# Shaping a minibinder against an exonuclease domain-containing protein

The target was an exonuclease domain-containing protein from Bacillota.

Target sequence: MDFIVFDLEWNVAGKVNKVDKATQDAIPFEIIEIGAVKLDAELRQTSKFSVFIRPRVYPVLSGQVASVTRRLQQSLKYGLTFPDAARGFLEWCGPDYLFCTWSENDTSALKMNLKYYGLADQLRVRCLDVQYLFDELIEQADMQRSIEYAVDFLRLPKSQPFHQAVNDAWYTGRILAEISAIMHKERPDLHLADRYAFDPNINRSSQLFLNDHVSVEEALTHLQSLPLHCPACESALTQTREWQLEGSKAQAGFTCPEHGRIIGKSRFRVKDSAKVQAFVTIRLDRDREA

Starting minibinder: MEIAIRLPSGLVTPVTLTRADANGELELSGEGRRLSPEDQDALFDALERLADAVAEAFREDPGRPLSEVVEALAAELEADPDEPRATIRLLRAD

Structure prediction before any mutation:
Amino acid sequence: MDFIVFDLEWNVAGKVNKVDKATQDAIPFEIIEIGAVKLDAELRQTSKFSVFIRPRVYPVLSGQVASVTRRLQQSLKYGLTFPDAARGFLEWCGPDYLFCTWSENDTSALKMNLKYYGLADQLRVRCLDVQYLFDELIEQADMQRSIEYAVDFLRLPKSQPFHQAVNDAWYTGRILAEISAIMHKERPDLHLADRYAFDPNINRSSQLFLNDHVSVEEALTHLQSLPLHCPACESALTQTREWQLEGSKAQAGFTCPEHGRIIGKSRFRVKDSAKVQAFVTIRLDRDREA
Amino acid sequence: MEIAIRLPSGLVTPVTLTRADANGELELSGEGRRLSPEDQDALFDALERLADAVAEAFREDPGRPLSEVVEALAAELEADPDEPRATIRLLRAD
Repeated sequence: MDFIVFDLEWNVAGKVNKVDKATQDAIPFEIIEIGAVKLDAELRQTSKFSVFIRPRVYPVLSGQVASVTRRLQQSLKYGLTFPDAARGFLEWCGPDYLFCTWSENDTSALKMNLKYYGLADQLRVRCLDVQYLFDELIEQADMQRSIEYAVDFLRLPKSQPFHQAVNDAWYTGRILAEISAIMHKERPDLHLADRYAFDPNINRSSQLFLNDHVSVEEALTHLQSLPLHCPACESALTQTREWQLEGSKAQAGFTCPEHGRIIGKSRFRVKDSAKVQAFVTIRLDRDREA
Repeated sequence: MEIAIRLPSGLVTPVTLTRADANGELELSGEGRRLSPEDQDALFDALERLADAVAEAFREDPGRPLSEVVEALAAELEADPDEPRATIRLLRAD
């Protein structure tokens, strides 16, 4: 089994890229670069893949994308079509692999673009979220970090420029290998793919925003009363652990009859006007205990 | 209804707004991600603005399509020069 570590760049609709509503609904993000590295079972790099994709749907790069790289603009002029690039990428992946990304957004963007071009309706491989692994197993800060932050934290060499898809994929692969090496030493019976790989075709999280509460305690009381549902199948959840406040955050446990353990997390913001807001995430437990 | 929220880091997060009510409670479906503190704070700001706009529409202009409420809010957010702030785009009205 190979590990295909990939990173994407994409363009979006905006004031400069207007398309009809049906098109925008079908493909809100258009992939313009695929960068990847292939790792063997020992997480050693065996090859790389890099392709630029000439944008068809959103041809004018957004200001933020364009300001990042002049080189990208020139490379996109001579890029492949998405169908040719995607077929080349999937052929390069080979017959037996698992996807690895720094963010789940890359998996979602790939699915969406494959579906738009009629190449696939779903991804038929399992995925690892390396950003999640870094937080869960290494830093344990319950925070989303950039690739560069994790490189610095792990004291890995910065031998390539950031913010290019193939280089970001390379760094993600180095981070995964380092996480694996640390876990092999500290928890030798832990197999990362077996424990943490997920099905990218099911919806794994949902969110609630609570806008106007008088206190964190009152917001928690409201949360305890809410009927919550599985993000994957919409079945009513059975609560297994009540919402418990730990500082400015709260956590609760649930089960879905079809999808197993569900974790609820809430972050609170107290406004100067004594207004309390909550952002609540309900998600499938990524820690798949055997 | 499908919207995209663009965060200060440059992250663009498509979400489906599956439920909204007159109390400003929003239910969203989409990719779950942990966010940096800056992005999380900007998300709170965007969702507060959305919740307020939707709740107002439920109370004071109930015939107004929510897609028009969201598009008006998106225009307001793009016109605001304050950075770093999240912006909202309507991707699909239903």

All structures and outcomes here were computed, with each design judged at its predicted interface and nothing measured.

## Round 1: Leu47→Gln, Arg89→Pro, Leu91→His

The predicted change in binding for these three binder mutations was a large decrease. Leu47 had rested against target Phe209 and Phe279, and Leu91 against target Pro28, but the variant had no reliable docking position. A polar group facing aromatic rings, or a proline within a strand, could be responsible. The starting design remained the template for further mutation.

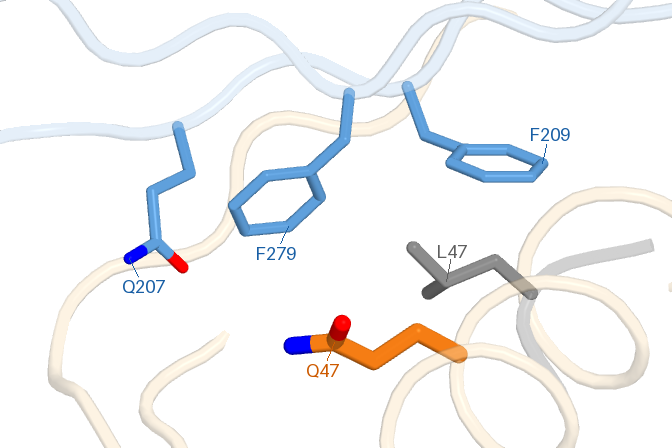
Leu47→Gln near target Phe209 and Phe279, with the old side chain gray, the new one orange and target residues blue. Throughout, dashed lines are the polar contacts of just the one model drawn; the discussion ignores those that don't recur across predictions.

## Round 2: Glu48→Ser

Predicted binding under Glu48→Ser was greatly improved. This helix position lost salt bridges to target Arg269, Lys271 and Lys275 but kept its hydrogen bond to target Gln277. Binder Asp52 now paired with Lys271, and binder Asn23 gained a backbone hydrogen bond to target Asn211. The benefit may have come from these surrounding adjustments. This became the template.

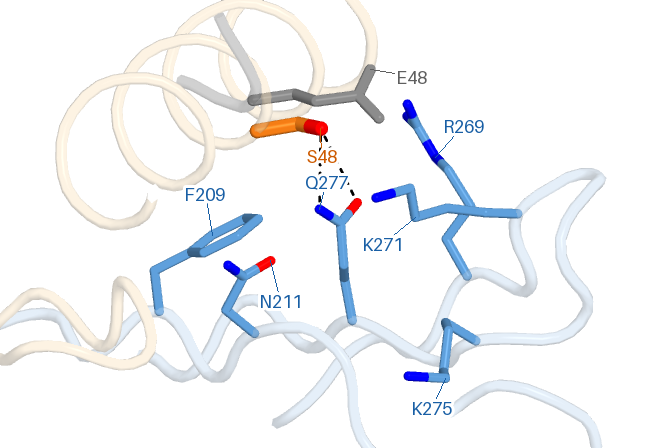
Glu48→Ser beside target Arg269, Lys271, Lys275 and Gln277.

## Round 3: Glu27→Arg

The call for Glu27→Arg was that predicted binding stayed flat. On the binder's third strand, glutamate had only grazed target Leu208, while arginine lay against it. Charge seemed to matter little here, and the template was kept.

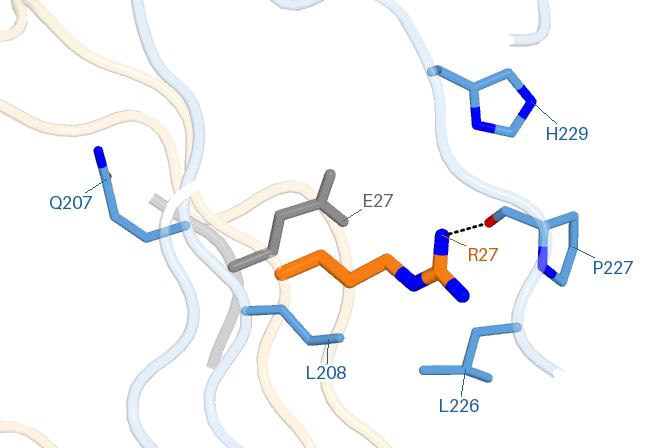
Glu27→Arg near target Gln207 and Leu208.

## Round 4: Glu25→Asp

Glu25→Asp was modelled as affinity-preserving. The shorter acid, on the same strand, still touched target Leu210 but exchanged contacts with target Leu208 and His222 for a hydrogen bond to the target's Asn211 backbone. This apparently even trade was not carried forward.

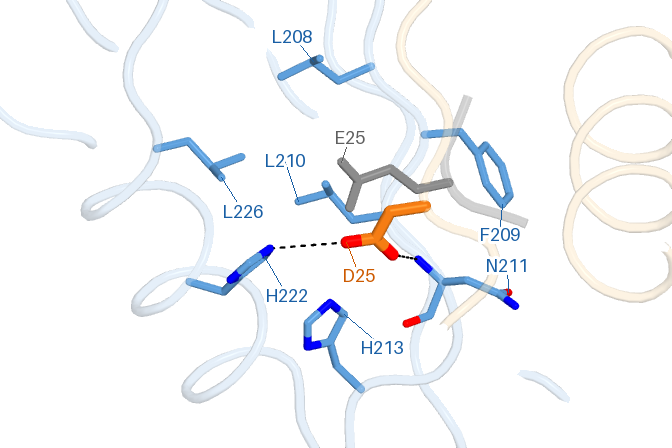
Glu25→Asp among target Leu208, Leu210, Asn211 and His222.

## Round 5: Ser29→Val

The computed change in binding for Ser29→Val was essentially none. Both side chains merely brushed target Asn203 and Ser206, which may explain why this strand position tolerated the swap. The template kept serine.

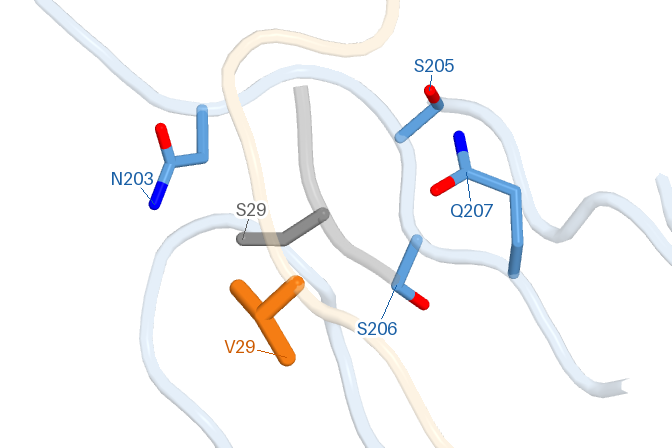
Ser29→Val near target Asn203 and Ser206.

## Round 6: Leu28→Phe, Ser29→Val, Leu47→Tyr

Under these three mutations, modelled binding improved. Tyr47 retained leucine's contacts with target Phe209 and Phe279 and added a hydrogen bond to target Gln207, a natural fit for a ring tipped with a hydroxyl. Phe28 kept the backbone pairing with Gln207, Val29 settled against target Asn203, and binder Gly30 and Glu31 gained backbone bonds to target Arg204.

Val29 alone had been neutral and the other two were not tested singly, so the credit belonged to the set. All three entered the template.

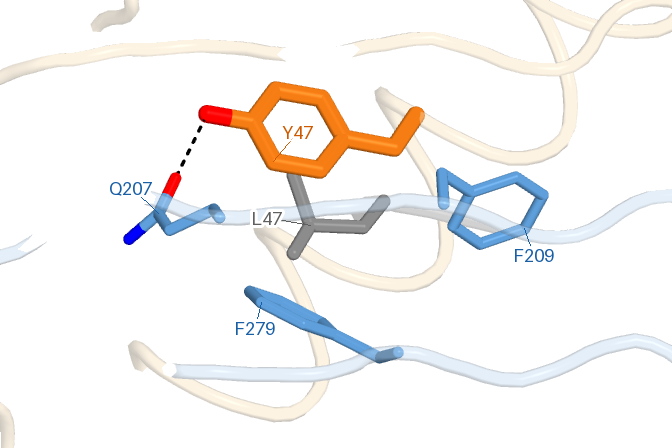
Leu47→Tyr beside target Gln207, Phe209 and Phe279.

## Round 7: Ala55→Val

For Ala55→Val, the prediction was flat binding. Either side chain at this helix position scarcely reached target Asn211, so the extra bulk seemed to have little to grip. Alanine stayed.

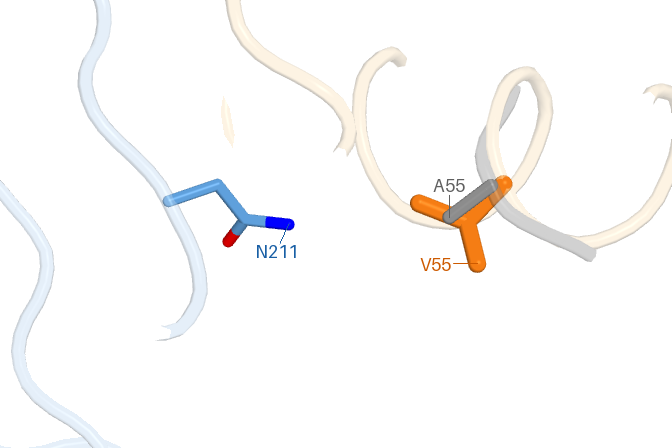
Ala55→Val near target Asn211.

## Round 8: Arg33→Leu

Arg33→Leu was predicted to enhance affinity. In the loop after the third strand, arginine had hydrogen-bonded to target Ser108. Leucine instead nestled against target Glu104 and Ser108, while binder Gly32 traded a backbone bond with target Ser205 for one with Arg286. Even polar residues offer carbon surfaces, which a compact hydrophobic group may have suited. Leu33 joined the template.

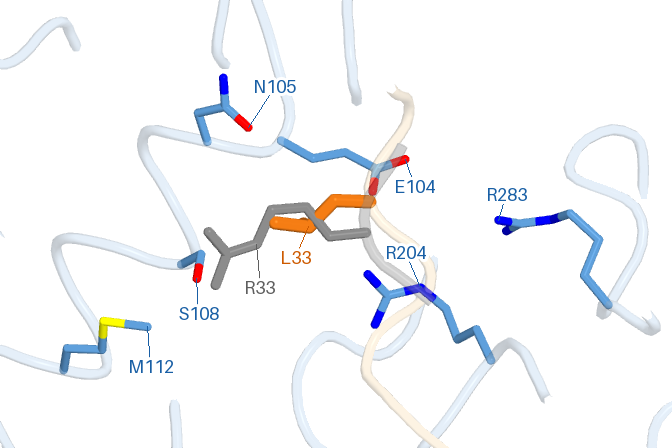
Arg33→Leu beside target Glu104 and Ser108.

## Round 9: Glu27→Asn

Glu27→Asn brought a large decrease in predicted binding. Glutamate by now lay against target Leu208, whereas asparagine found no lasting contact. The binder shifted, and its Glu25 lost target Leu210 and His222. Since arginine had been tolerated earlier, length may have mattered more than charge. The template was unchanged.

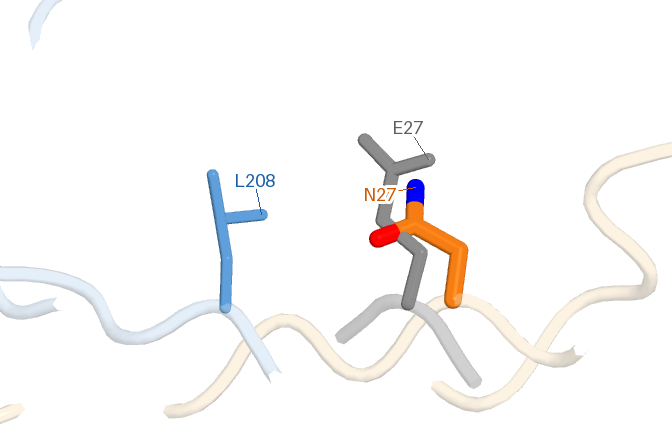
Glu27→Asn near target Leu208, with the old binder overlaid on the new pose.

## Round 10: Glu25→Val, Glu31→Val, Ser48→Glu

Predicted binding under this trio was severely impaired. Val25 lost the hydrogen bond to target His222, and Val31 lost glutamate's links to target Ser108, Lys111 and Arg204. Glu48 formed salt bridges with target Lys271 and Lys275, and the binder moved. The lost polar contacts were a plausible cause, though no mutation could be singled out. None was kept.

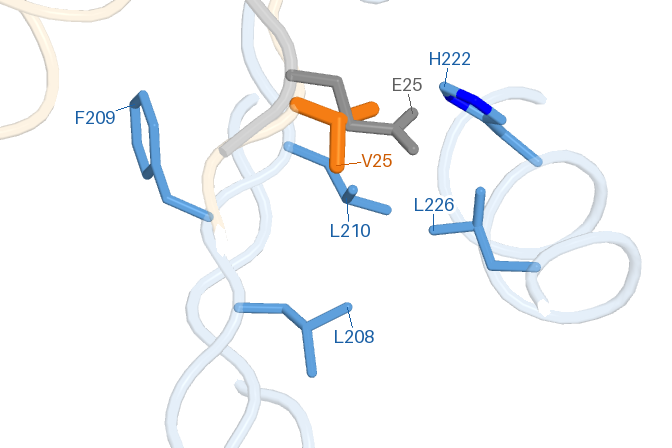
Glu25→Val among target Leu208, Leu210 and His222.

## Round 11: Gly24→Phe, Phe28→Leu, Leu91→Asn

The call for these strand mutations was that computed binding went sharply down. Leu28 preserved the contacts with target Gln207, but Phe24 only skimmed target Phe209, and Asn91 largely let go of target Asp25. Binder Asn23 and Glu25 also lost hydrogen bonds, perhaps because replacing the flexible glycine between them disturbed the backbone. The template stood.

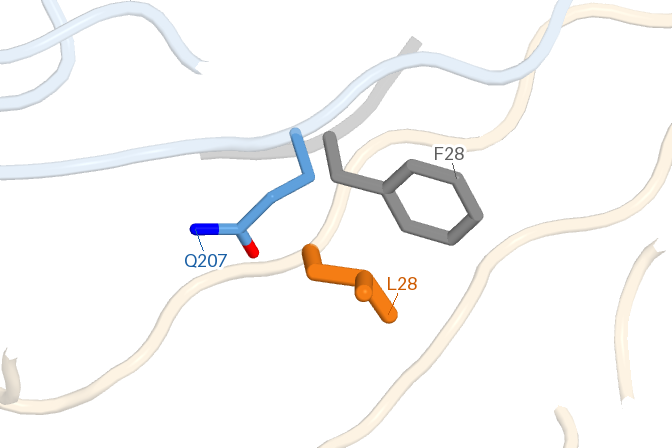
Phe28→Leu beside target Gln207.

## Round 12: Ser48→Glu

On its own, Ser48→Glu was modelled as preserving affinity. Glutamate regained salt bridges to target Arg269 and Lys271, while binder Asp52 lost its own to Lys271. Serine's large earlier advantage thus seemed to depend on the surrounding design, in a way the contacts did not fully explain. Ser48 stayed.

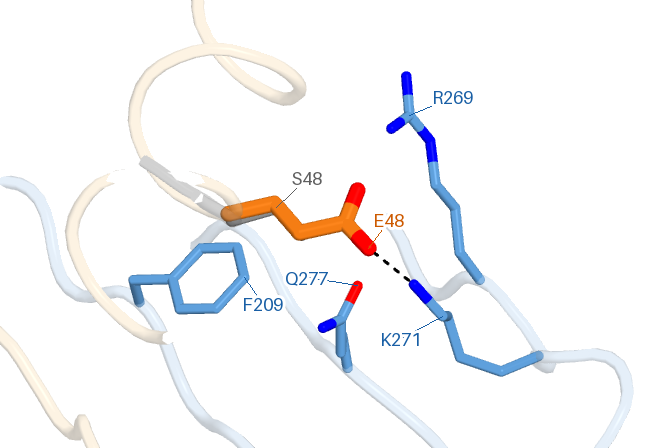
Ser48→Glu near target Phe209, Arg269, Lys271 and Gln277.

## Round 13: Leu26→Val

The predicted change in binding for Leu26→Val was a decrease. Valine kept the backbone pairing with target Phe209 and even added packing there, but binder Phe28, Val29 and Phe44 each lost some packing. Branching close to the backbone may have nudged the strand out of place. Leucine was retained.

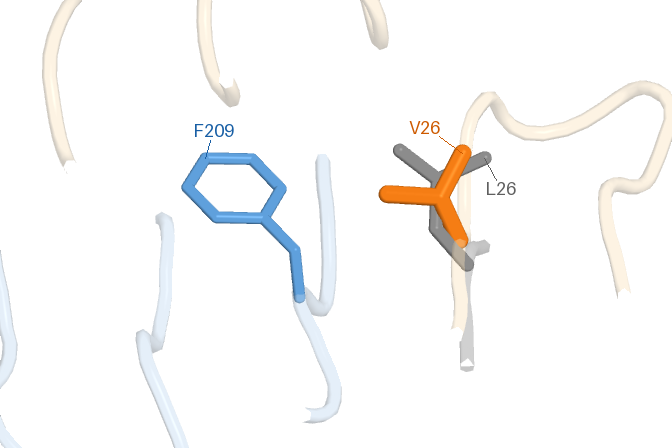
Leu26→Val beside target Phe209.

## Round 14: Glu31→Asp, Phe44→Met, Tyr47→Leu

Modelled binding was heavily impaired by this combination. Asp31 held none of glutamate's contacts steadily despite sharing its charge. In the helix, Met44 kept target Arg269 and Phe279 but lost the rest of the ring's broad footprint, including target Phe209, and Leu47 could not hydrogen-bond to target Gln207. Any of these losses could have contributed, and all three mutations were dropped.

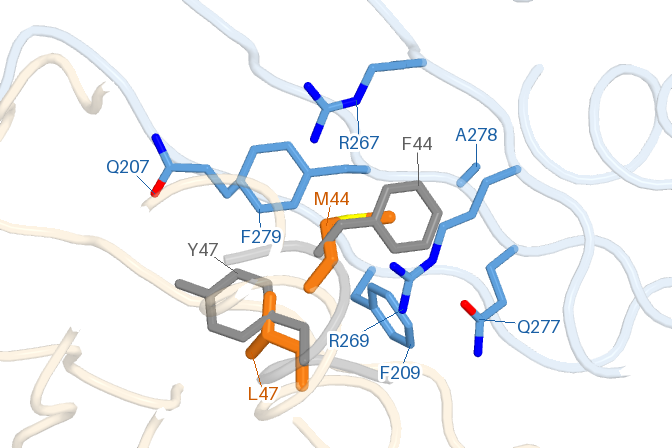
Phe44→Met and Tyr47→Leu near target Gln207, Phe209, Arg269 and Phe279.

## Round 15: Glu31→Arg

For Glu31→Arg, predicted binding was far down. Glutamate had made a hydrogen bond to target Ser108 and a salt bridge with target Lys111. Arginine lost both and placed a positive charge near that lysine. Repulsion probably unsettled the loop, since neighboring binder residues lost contacts too. The template kept Glu31.

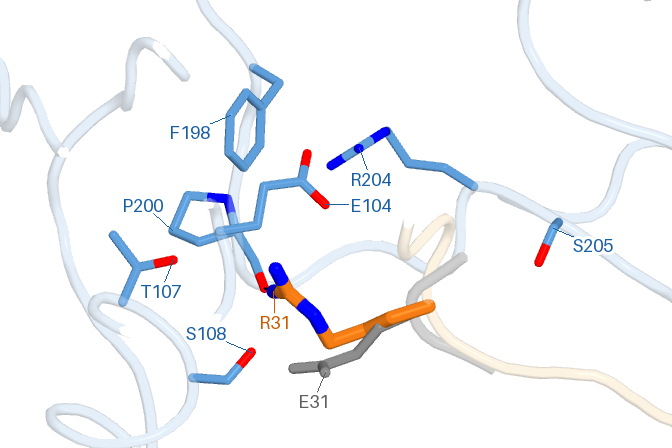
Glu31→Arg near target Ser108, Arg204 and Ser205.

## Round 16: Arg34→Asp

Arg34→Asp was predicted to lower affinity. This loop arginine had paired with target Asp135, hydrogen-bonded to the target's Met143 backbone and leaned on target Tyr132 and Gln144. Aspartate found a salt bridge with target Arg286 but sat near the target acids Glu104 and Asp129. Shorter reach and like charges probably outweighed the gain, and Arg34 stayed.

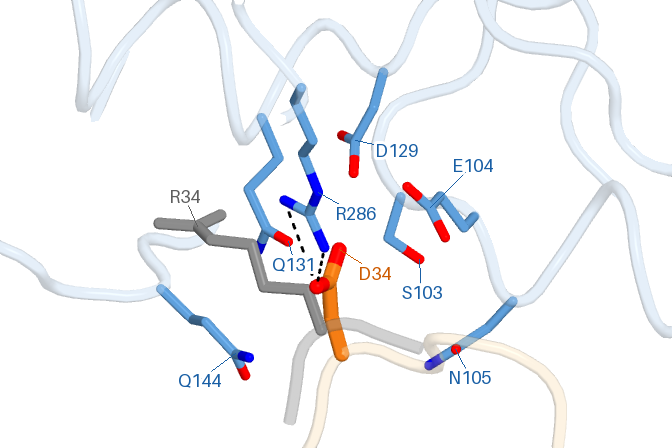
Arg34→Asp among target Glu104, Asp129, Gln144 and Arg286.

## The best design

The template from round 8 finished best, with predicted binding far better than the start. It carried Leu28→Phe, Ser29→Val, Arg33→Leu, Leu47→Tyr and Glu48→Ser.

Final sequence: MEIAIRLPSGLVTPVTLTRADANGELEFVGEGLRLSPEDQDALFDAYSRLADAVAEAFREDPGRPLSEVVEALAAELEADPDEPRATIRLLRAD

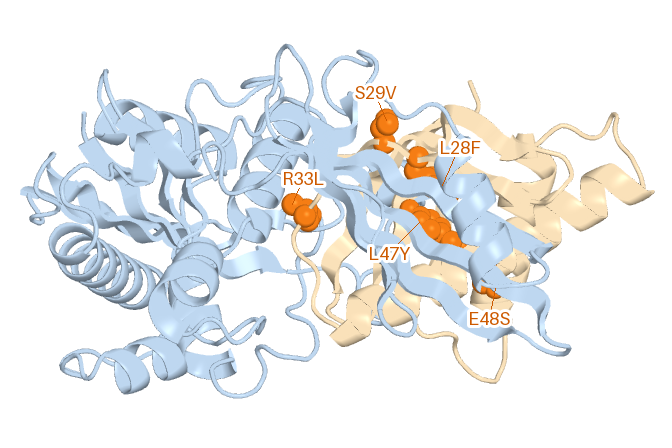
The final complex, with the target pale blue, the binder pale orange and the side chains changed from the start as orange spheres.

## What this target wants

The predictions favor a binder strand, positions 26 to 30, paired backbone to backbone along target Arg204 to Phe209. They prefer leucine over valine at 26 and a long side chain over asparagine at 27, while either acid serves at 25.

In the following loop, they favor glutamate at 31 facing target Lys111, leucine at 33 against target Glu104 and Ser108, and arginine at 34 reaching target Asp135. Charge reversal at 31 or 34 is best avoided.

On the helix, they favor Phe44 and Tyr47 over target Phe209 and Phe279, with the tyrosine bonding to target Gln207, although that evidence comes from combined mutations. Serine at 48 matches or beats glutamate, a reminder that more salt bridges need not mean stronger predicted binding.